# Tuning a minibinder against adenosylcobinamide kinase

The target, adenosylcobinamide kinase from Bacillaceae: MIWFISGGARSGKSTYAENKAAELYEEAERKNGAVNLIYAATARASDEEMAERIRRHRAGRPEIWQTIEVPWDLRQVSEAGGKGDVLLVDCLTVWLNNMLFYRKETRTSKLTDIIGGLIQAAKEKEQQLLFVSNDVNEDLPSSDRMIADYTYKLEAVHRFIVSQADRAVQVNAGLPLDWKGEAG

The starting design, a 72-residue minibinder: MSFSDFSKETLKEFAKQLGYAKFVDEGNPSKSELVIIVLAMFLAYLDGNIVLDENSPAAKAFKKAAEEYERQ

Structure prediction before any mutation:
């Protein structure tokens, strides 16, 4: 099952996504056992101390979460997991930043190919995949051509994921609004 | 609240502290590129997705910007 979870900064979208992923994991553990709950951080930790702080800050139950850094090739998220695993990718805004400015990949089709590869692999492994992204069009107002191009590419990535997703949820002030499929 | 009000040199400093030192040092980025980097990382900061040295100039700028953002 593929989830797209969006909202503005400080909307509660990451907390909602983490709680949903943990719920899906606990349900899968009760039914079948031997599944993993994977947090794929797109932000790079500067060192091991910072990586430790991120892990402690993100998870209410550190023992159940496995954290990996996947700043570029998101297909590695599914590869790190096994059949039936729950995968949370947080977040696409930082991932796009990495692709544009570290990898210098500016082609929208290549960006969506990476996302599509991850989605396809997750479906083949019966993995549950959750994407978190910031709703930046209101936070990046400008006539600047580079900013408009960034916003356009992020929106193209969002539209592609929504076209493939089973569920799309917008989070406002901690309140989820389901606008595609049923959110629990 | 606009990161474009900072000088290019200040934005380079912020971007380095946000993990983009190689891009800054090797790439001679435009001011527009630096604004995008800093703003995208500010949104991640607001969501608790990154951790900064609280005493760094970037963290101080982000704390001030966060106060302004929350008044909207």
């Amino acid at each position: 099952m593929i989830w797209f979870i969006s909202g503005g900064a400080r909307s509660g979208k990451s907390t909602y996504a983490e709680n949903k992923a943990a719920e899906l994991y606990e349900e899968a553990e009760r039914k079948n056992g031997a599944v993993n709950l994977i947090y794929a951080a797109t932000a790079r930790a500067s060192d091991e101390e910072m990586a430790e702080r991120i892990r402690r800050h993100r998870a209410g139950r550190p023992e159940i979460w496995q954290t990996i850094e996947v700043p570029w090739d998101l297909r590695q998220v599914s590869e790190a997991g096994g059949k039936g695993d729950v995968l949370l990718v947080d977040c696409l805004t930082v991932w796009l930043n990495n692709m544009l400015f570290y990898r210098k990949e500016t082609r929208t089709s290549k960006l969506t190919d990476i996302i599509g590869g991850l989605i396809q692999a997750a479906k083949e492994k019966e993995q549950q995949l959750l994407f978190v992204s910031n709703d930046v069009n209101e936070d990046l107002p400008s006539s600047d051509r580079m900013i408009a191009d960034y916003t356009y590419k992020l929106e193209a990535v969002h539209r592609f994921i929504v076209s493939q997703a089973d569920r799309a949820v917008q989070v406002n002030a901690g309140l989820p609004l389901d606008w595609k499929g049923e959110a629990g | 609240m606009s990161f474009s009000d900072f000088s290019k040199e200040t934005l380079k400093e912020f971007a380095k502290q946000l993990g983009y030192a190689k891009f800054v040092d090797e790439g001679n980025p435009s001011k527009s590129e630096l604004v995008i980097i800093v703003l995208a990382m500010f949104l991640a900061y607001l969501d608790g997705n990154i951790v900064l040295d609280e005493n760094s100039p970037a963290a101080k700028a982000f704390k001030k910007a966060a106060e302004e953002y929350e008044r909207q």

The binder lays its third helix across the target, from a largely hydrophobic patch (Phe101, Met146, Ile147, Tyr150), past Leu140 and Asp139, to a polar region around Arg10, Lys13 and Asn134. Its second and fourth helices and a loop add contacts alongside.

Every structure and effect here comes from computer prediction, with no experimental confirmation. Each round makes replacements in the template, the best design so far. Replaced residues belong to the binder, and the partners they touch belong to the target.

## 1. Y20L/L43D

Is the Y20L/L43D variant predicted to outperform the template at binding? No, it underperforms. Leu20 packs against the target's Tyr102, giving up Tyr20's hydrogen bonds to Asn97 and Asn98. Asp43 bonds with Lys13 and Asn134 but drops Leu43's packing on Val136 and Asp139. The pose shifts, and the binder's Asp47 loses its hydrogen bonds, perhaps because another acid now competes for the same partners.

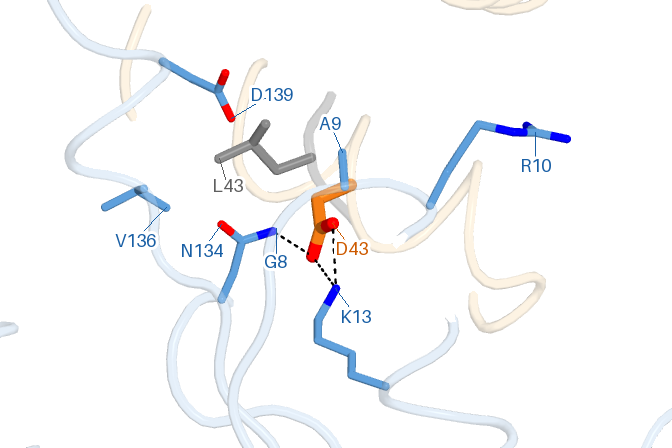
L43D near the target's Lys13, Asn134 and Val136, with the old side chain gray, the new one orange and target residues blue. The close-ups each come from a single predicted structure, whose polar contacts are dashed; the discussion ignores those that don't recur across predictions.

## 2. Y20Q/K22N

Does Y20Q/K22N strengthen or weaken the modelled complex? It weakens it. Gln20 hydrogen-bonds to the target's Ser46 and Tyr102 instead of Asn97 and Asn98. Asn22 also bonds to Ser46, where Lys22 only grazed Tyr102. These new polar contacts apparently cannot make up for the lost ring and its bonds.

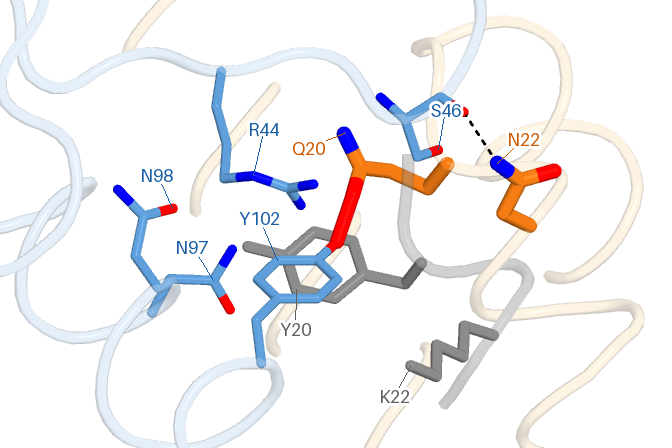
Y20Q/K22N with the target's Ser46, Asn97, Asn98 and Tyr102.

## 3. I36Y/A44I/N49K

Briefly, what should I36Y/A44I/N49K do to binding? It is predicted to impair it. Tyr36 keeps the target's Phe101 and Tyr150 but loses Ile36's hold on Met146 and Ile147. Ile44 packs against Val94, which Ala44 only brushed, and Lys49 pairs with Asp90 and Ser14 in place of Asn49's bonds to Arg58 and Asp90. The pose shifts, possibly to accommodate the larger side chains.

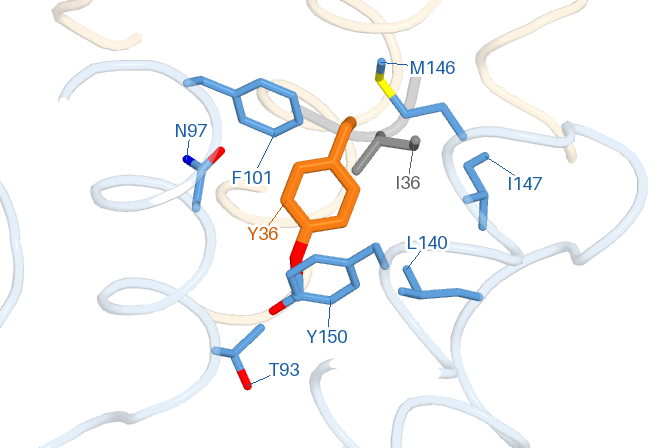
I36Y among the target's Phe101, Met146, Ile147 and Tyr150.

## 4. M41W/D47L

Is M41W/D47L expected to be a stronger binder than the template, or a weaker one? A much weaker one, with no reliable pose. In the template, Met41 packs against the target's Val94, while Asp47 forms a salt bridge with Lys13 and hydrogen-bonds to Asn134 and the Arg10 backbone. Leucine cannot make those bonds, though bulky Trp41 may also contribute.

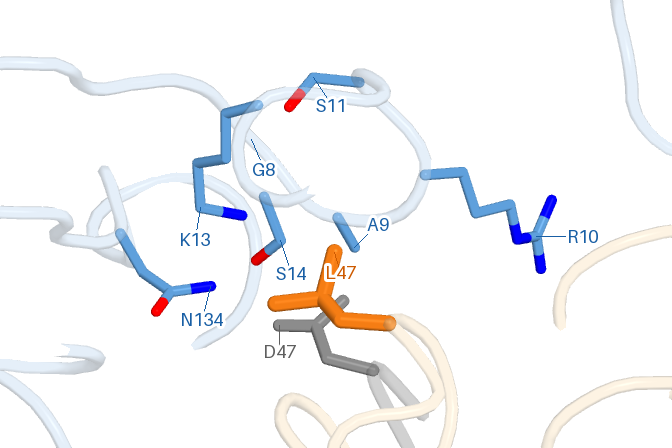
D47L near the target's Arg10, Lys13 and Asn134.

## 5. G19V/Y20F/D47W

Does G19V/Y20F/D47W compromise predicted binding? Yes, severely, and again the binder cannot be placed with confidence. Gly19 had no stable contact, while Tyr20 bonded to the target's Asn97 and Asn98. Losing Asp47 is the change shared with the previous round, which makes it the leading suspect.

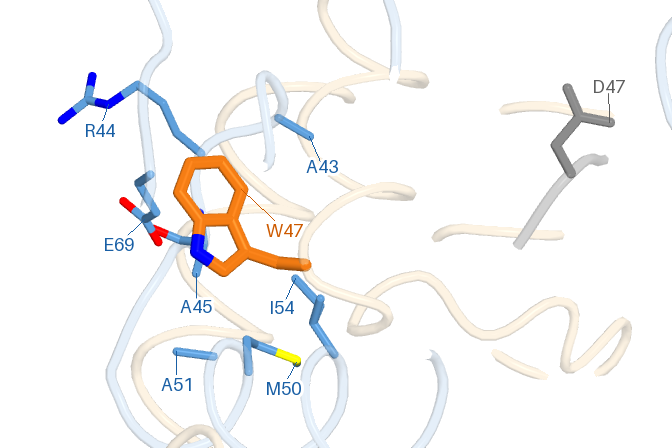
D47W, laid onto the earlier design's pose, with the target's Arg44, Met50 and Ile54.

## 6. F23Y/E33R/E70L

Does F23Y/E33R/E70L outperform the template in predicted binding? No, it falls short. Tyr23 stays on the target's Phe101 but trades Lys104 for Tyr102, and Arg33 adds Met146 to Glu33's contact with Phe101. Leu70 still touches Arg10, without Glu70's salt bridge. The binder's Tyr69 also loses its hydrogen bond to Asp139, and no single cause stands out.

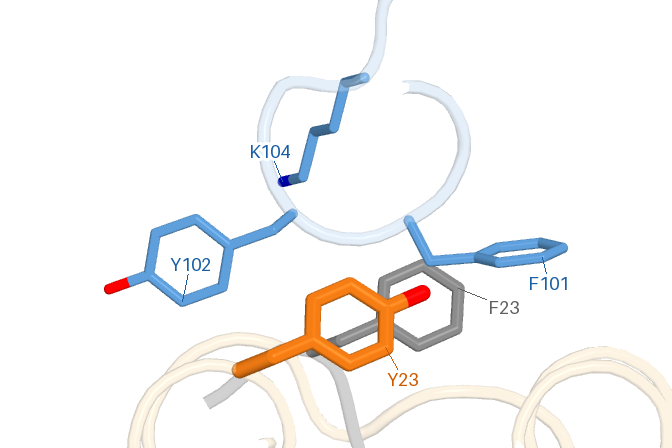
F23Y beside the target's Phe101, Tyr102 and Lys104.

## 7. N49V/Y69R

Does N49V/Y69R strengthen or weaken the predicted complex? It strengthens it, and becomes the template. Val49 packs against the target's Asp90 and Cys91, replacing Asn49's hydrogen bonds. Arg69 exchanges Tyr69's packing and hydrogen bond for a salt bridge with Asp139, and the binder's Asp53 now pairs with the target's Arg53. Better charge matching and a snugger loop are both plausible explanations.

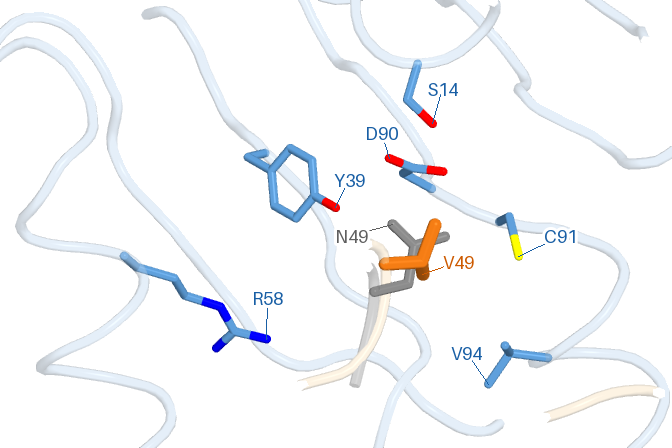
N49V with the target's Arg58, Asp90 and Cys91.

## 8. S32E/A40D

In short, how does S32E/A40D affect computed binding? It impairs it. Ser32 hydrogen-bonded to the target's Asp144, whereas Glu32 puts a negative charge beside that acid. Asp40 bonds to Thr93 and Asn97, which Ala40 hardly reached, but tucking a carboxylate into an interface costs it its surrounding water. Repulsion and desolvation may both count against this pair.

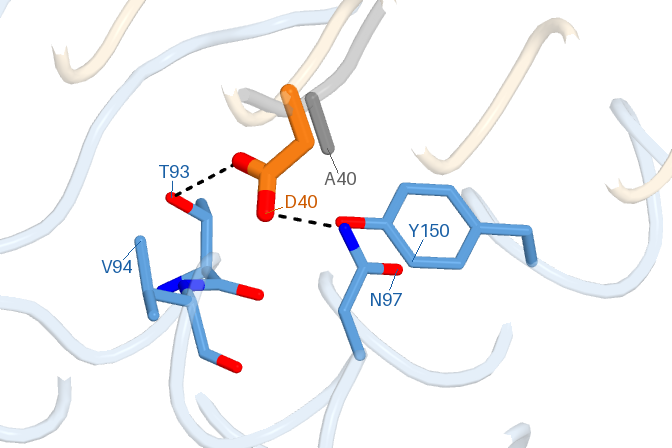
A40D near the target's Thr93, Asn97 and Tyr150.

## 9. Y20F/A40T

Which better describes Y20F/A40T in the prediction, a stronger binder or a weaker one? A much stronger one, and it is the new template. Phe20 gives up the hydrogen bond to the target's Asn98 and packs against Asn97 and Phe101. Thr40 fills out alanine's faint contacts, packing on Thr93 and Tyr150 and hydrogen-bonding to Asn97 without bringing a charge.

The two replacements share the credit. Since Y20F also appeared in round 5, it seems unlikely to have caused that collapse by itself.

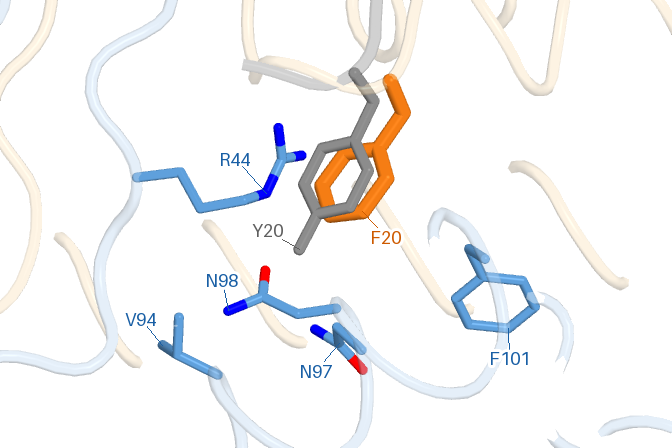
Y20F with the target's Asn97, Asn98 and Phe101.

## 10. D47P/L52Y

Is D47P/L52Y expected to compromise binding? Yes, badly, leaving no trustworthy pose. Leu52 made only glancing contact with the target's Met50 and Arg53, whereas Asp47 engaged Ala9, Arg10, Lys13 and Asn134. Proline removes the charge and can distort a helix, so it is the likelier cause.

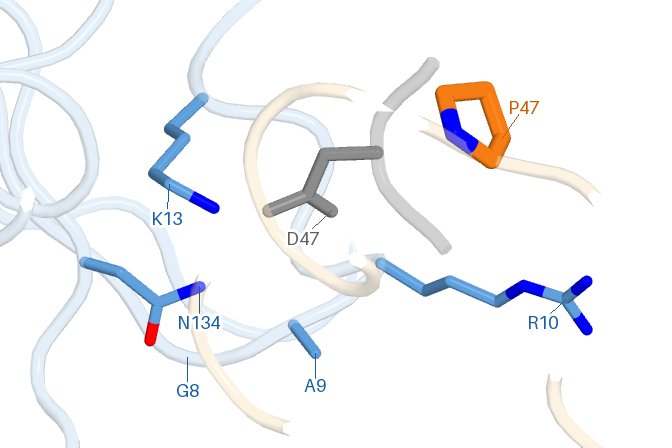
D47P, laid onto the earlier design's pose, near the target's Arg10, Lys13 and Asn134.

## 11. S2K/G27D/L39I

Is S2K/G27D/L39I predicted to bind better than the template? Yes, it outperforms it and takes its place. Position 2 has no lasting contact before or after. Asp27 forms a salt bridge with the target's Lys104, which glycine could not offer. Ile39 keeps leucine's partners, Asp139 and Leu140, while the binder's Thr40 gains Leu140. The new charge pair and the adjusted packing may each help.

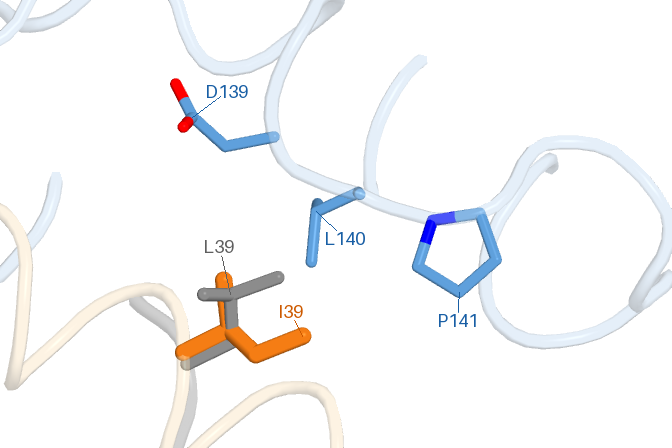
L39I against the target's Asp139, Leu140 and Pro141.

## 12. D53E/E70R

Does D53E/E70R strengthen or weaken the modelled complex? Neither, so the template stays. Position 53 moves from skimming the target's Met50 to skimming Glu49. Arg70 replaces Glu70's salt bridge to Arg10 with a like-charge encounter. The contacts do not explain why this costs so little, but the bridge appears dispensable here.

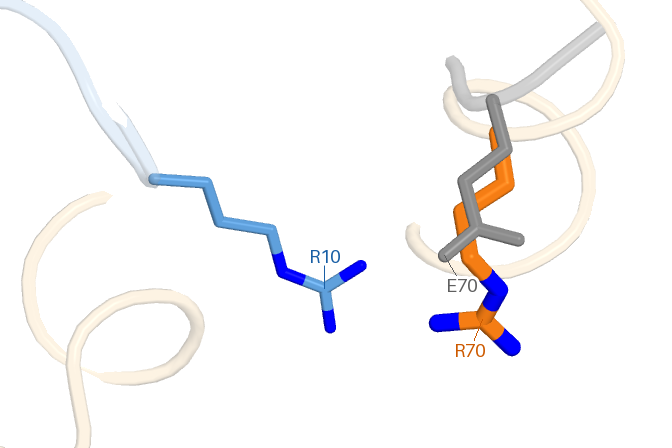
E70R beside the target's Arg10.

## 13. D47Y/A66D

Briefly, what does D47Y/A66D do to predicted binding? It impairs it greatly. Tyr47 packs against the target's Gly8, Ala9 and Asn134 and bonds to the Ala9 backbone, but Asp47's salt bridge to Lys13 is gone. The binder's Leu43 and Leu46 lose packing nearby. Asp66 gains a salt bridge to Arg10, which Ala66 scarcely touched, yet this does not seem to substitute for an acid at 47.

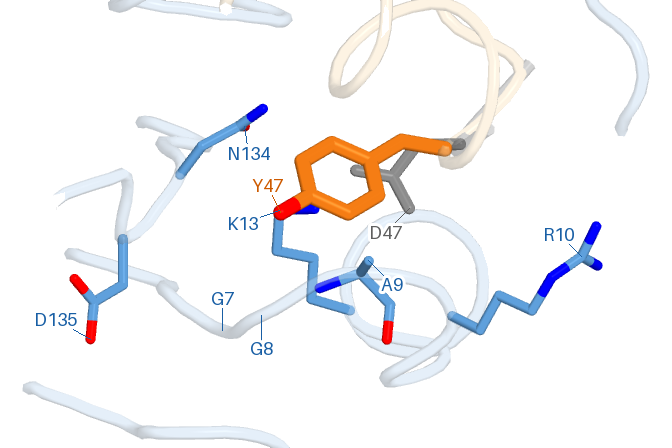
D47Y among the target's Gly8, Ala9, Lys13 and Asn134.

## 14. M1W/F23W/I39M

Should M1W/F23W/I39M make a stronger binder or a weaker one? The prediction says weaker. Position 1 still has no steady partner, and Trp23 packs against the target's Phe101 just as Phe23 did. Met39 keeps Leu140 but loses Asp139, hinting that a flexible chain fits here less well than isoleucine.

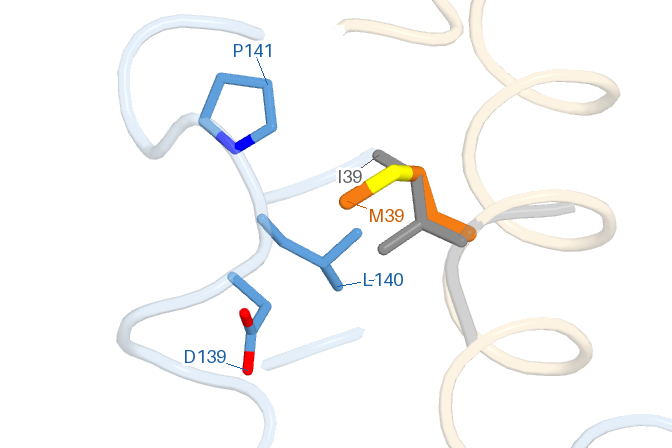
I39M with the target's Asp139, Leu140 and Pro141.

## 15. F20Y/I39L/R69Y

Does F20Y/I39L/R69Y compromise computed binding? Yes, it does. Each replacement restores a starting residue. Tyr20 keeps its packing and regains the hydrogen bond to the target's Asn98, but Leu39 loses Asp139, and Tyr69 rests on Ala9 in place of Arg69's salt bridge. Letting go of Asp139 may be the cost, though the effects cannot be separated.

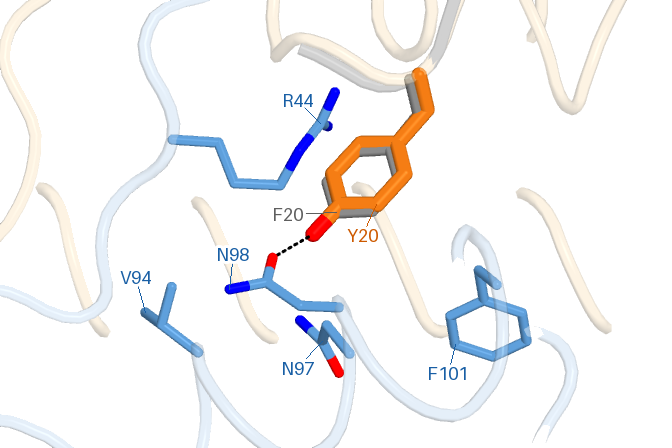
F20Y near the target's Asn97, Asn98 and Phe101.

## 16. K16R/Q17N/S30T

Does K16R/Q17N/S30T outperform the template at predicted binding? No, they perform alike, and the template is kept. Positions 16 and 17 make no consistent contact with the target, and Thr30, like Ser30, only brushes Met146. Conservative replacements so far from the heart of the interface probably have little to act on.

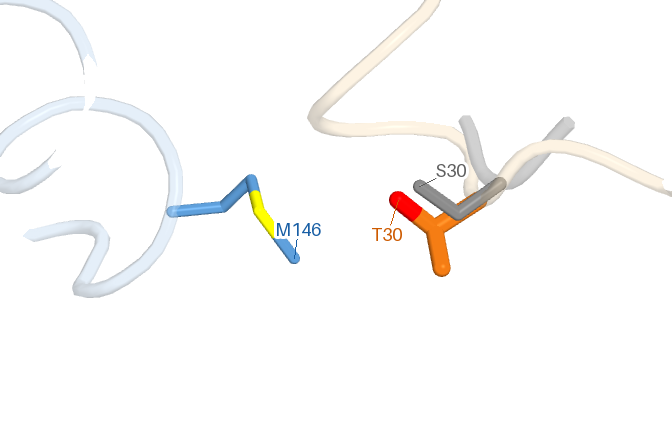
S30T beside the target's Met146.

## 17. E33Y/D53Y

Does E33Y/D53Y strengthen or weaken the predicted complex? It does neither, and is not carried forward. Tyr33 keeps Glu33's partners, the target's Phe101 and Met146. Tyr53 goes well beyond Asp53's light touch, packing on Glu49, Met50 and Arg53 and hydrogen-bonding to the target's own Asp47. The binder's Ile36 loses Met146, which might offset the gain, but added contacts need not mean a better design.

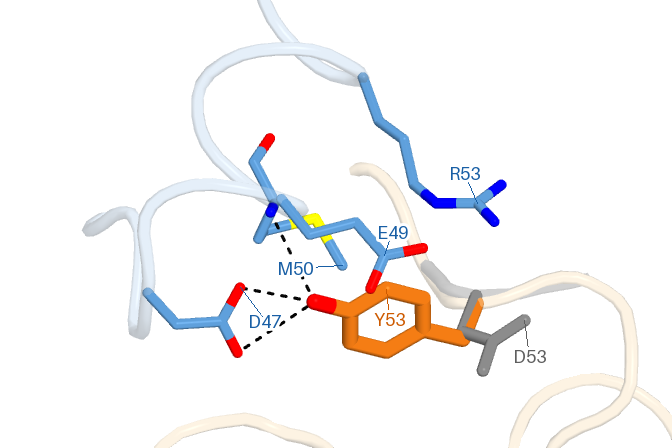
D53Y with the target's Asp47, Glu49, Met50 and Arg53.

## What this target wants

The best design is the template from round 11: MKFSDFSKETLKEFAKQLGFAKFVDEDNPSKSELVIIVITMFLAYLDGVIVLDENSPAAKAFKKAAEERERQ

It carries S2K/Y20F/G27D/L39I/A40T/N49V/Y69R. Its interface is modelled with confidence, and it is predicted to bind far better than the starting design.

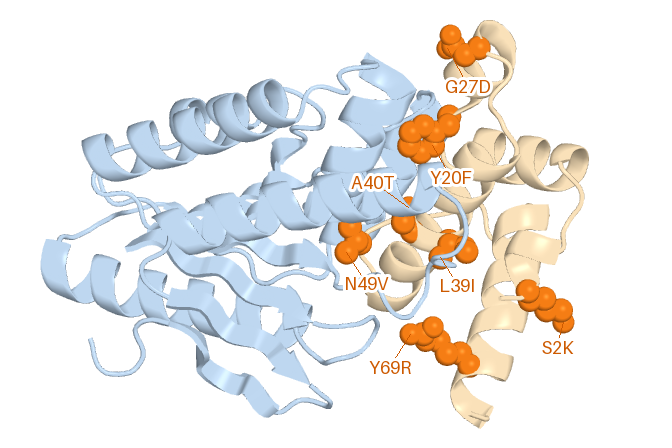
The whole final complex, with the target pale blue, the binder pale orange and side chains that differ from the start as orange spheres.

Above all, the predictions favor keeping the binder's Asp47 against the target's Lys13, Asn134 and Arg10 backbone. Every variant that replaces it fares far worse, although each carries other changes too.

Along the third helix, they favor aliphatic side chains: Ile36 in the patch around the target's Phe101 and Tyr150, Ile39 on Asp139 and Leu140, and Leu43 by Val136. Small, neutral Thr40 offers both packing and a hydrogen bond to Asn97. Elsewhere in the binder, Phe20 and Phe23 flank the target's Phe101, and compact Val49 sits against Asp90 and Cys91.

At the edges, the favored designs match charges, with the binder's Asp27 facing Lys104 and its Arg69 facing Asp139. Binder positions 16, 17, 30 and 53 look tolerant of the replacements tried.

The predictions argue against acids at binder positions 32, 40 and 43, larger rings at 23, tyrosine at 36, lysine at 49, and leucine or glutamine at 20. Since replacements always came in groups, these are inferences about combinations, with no single residue tested alone.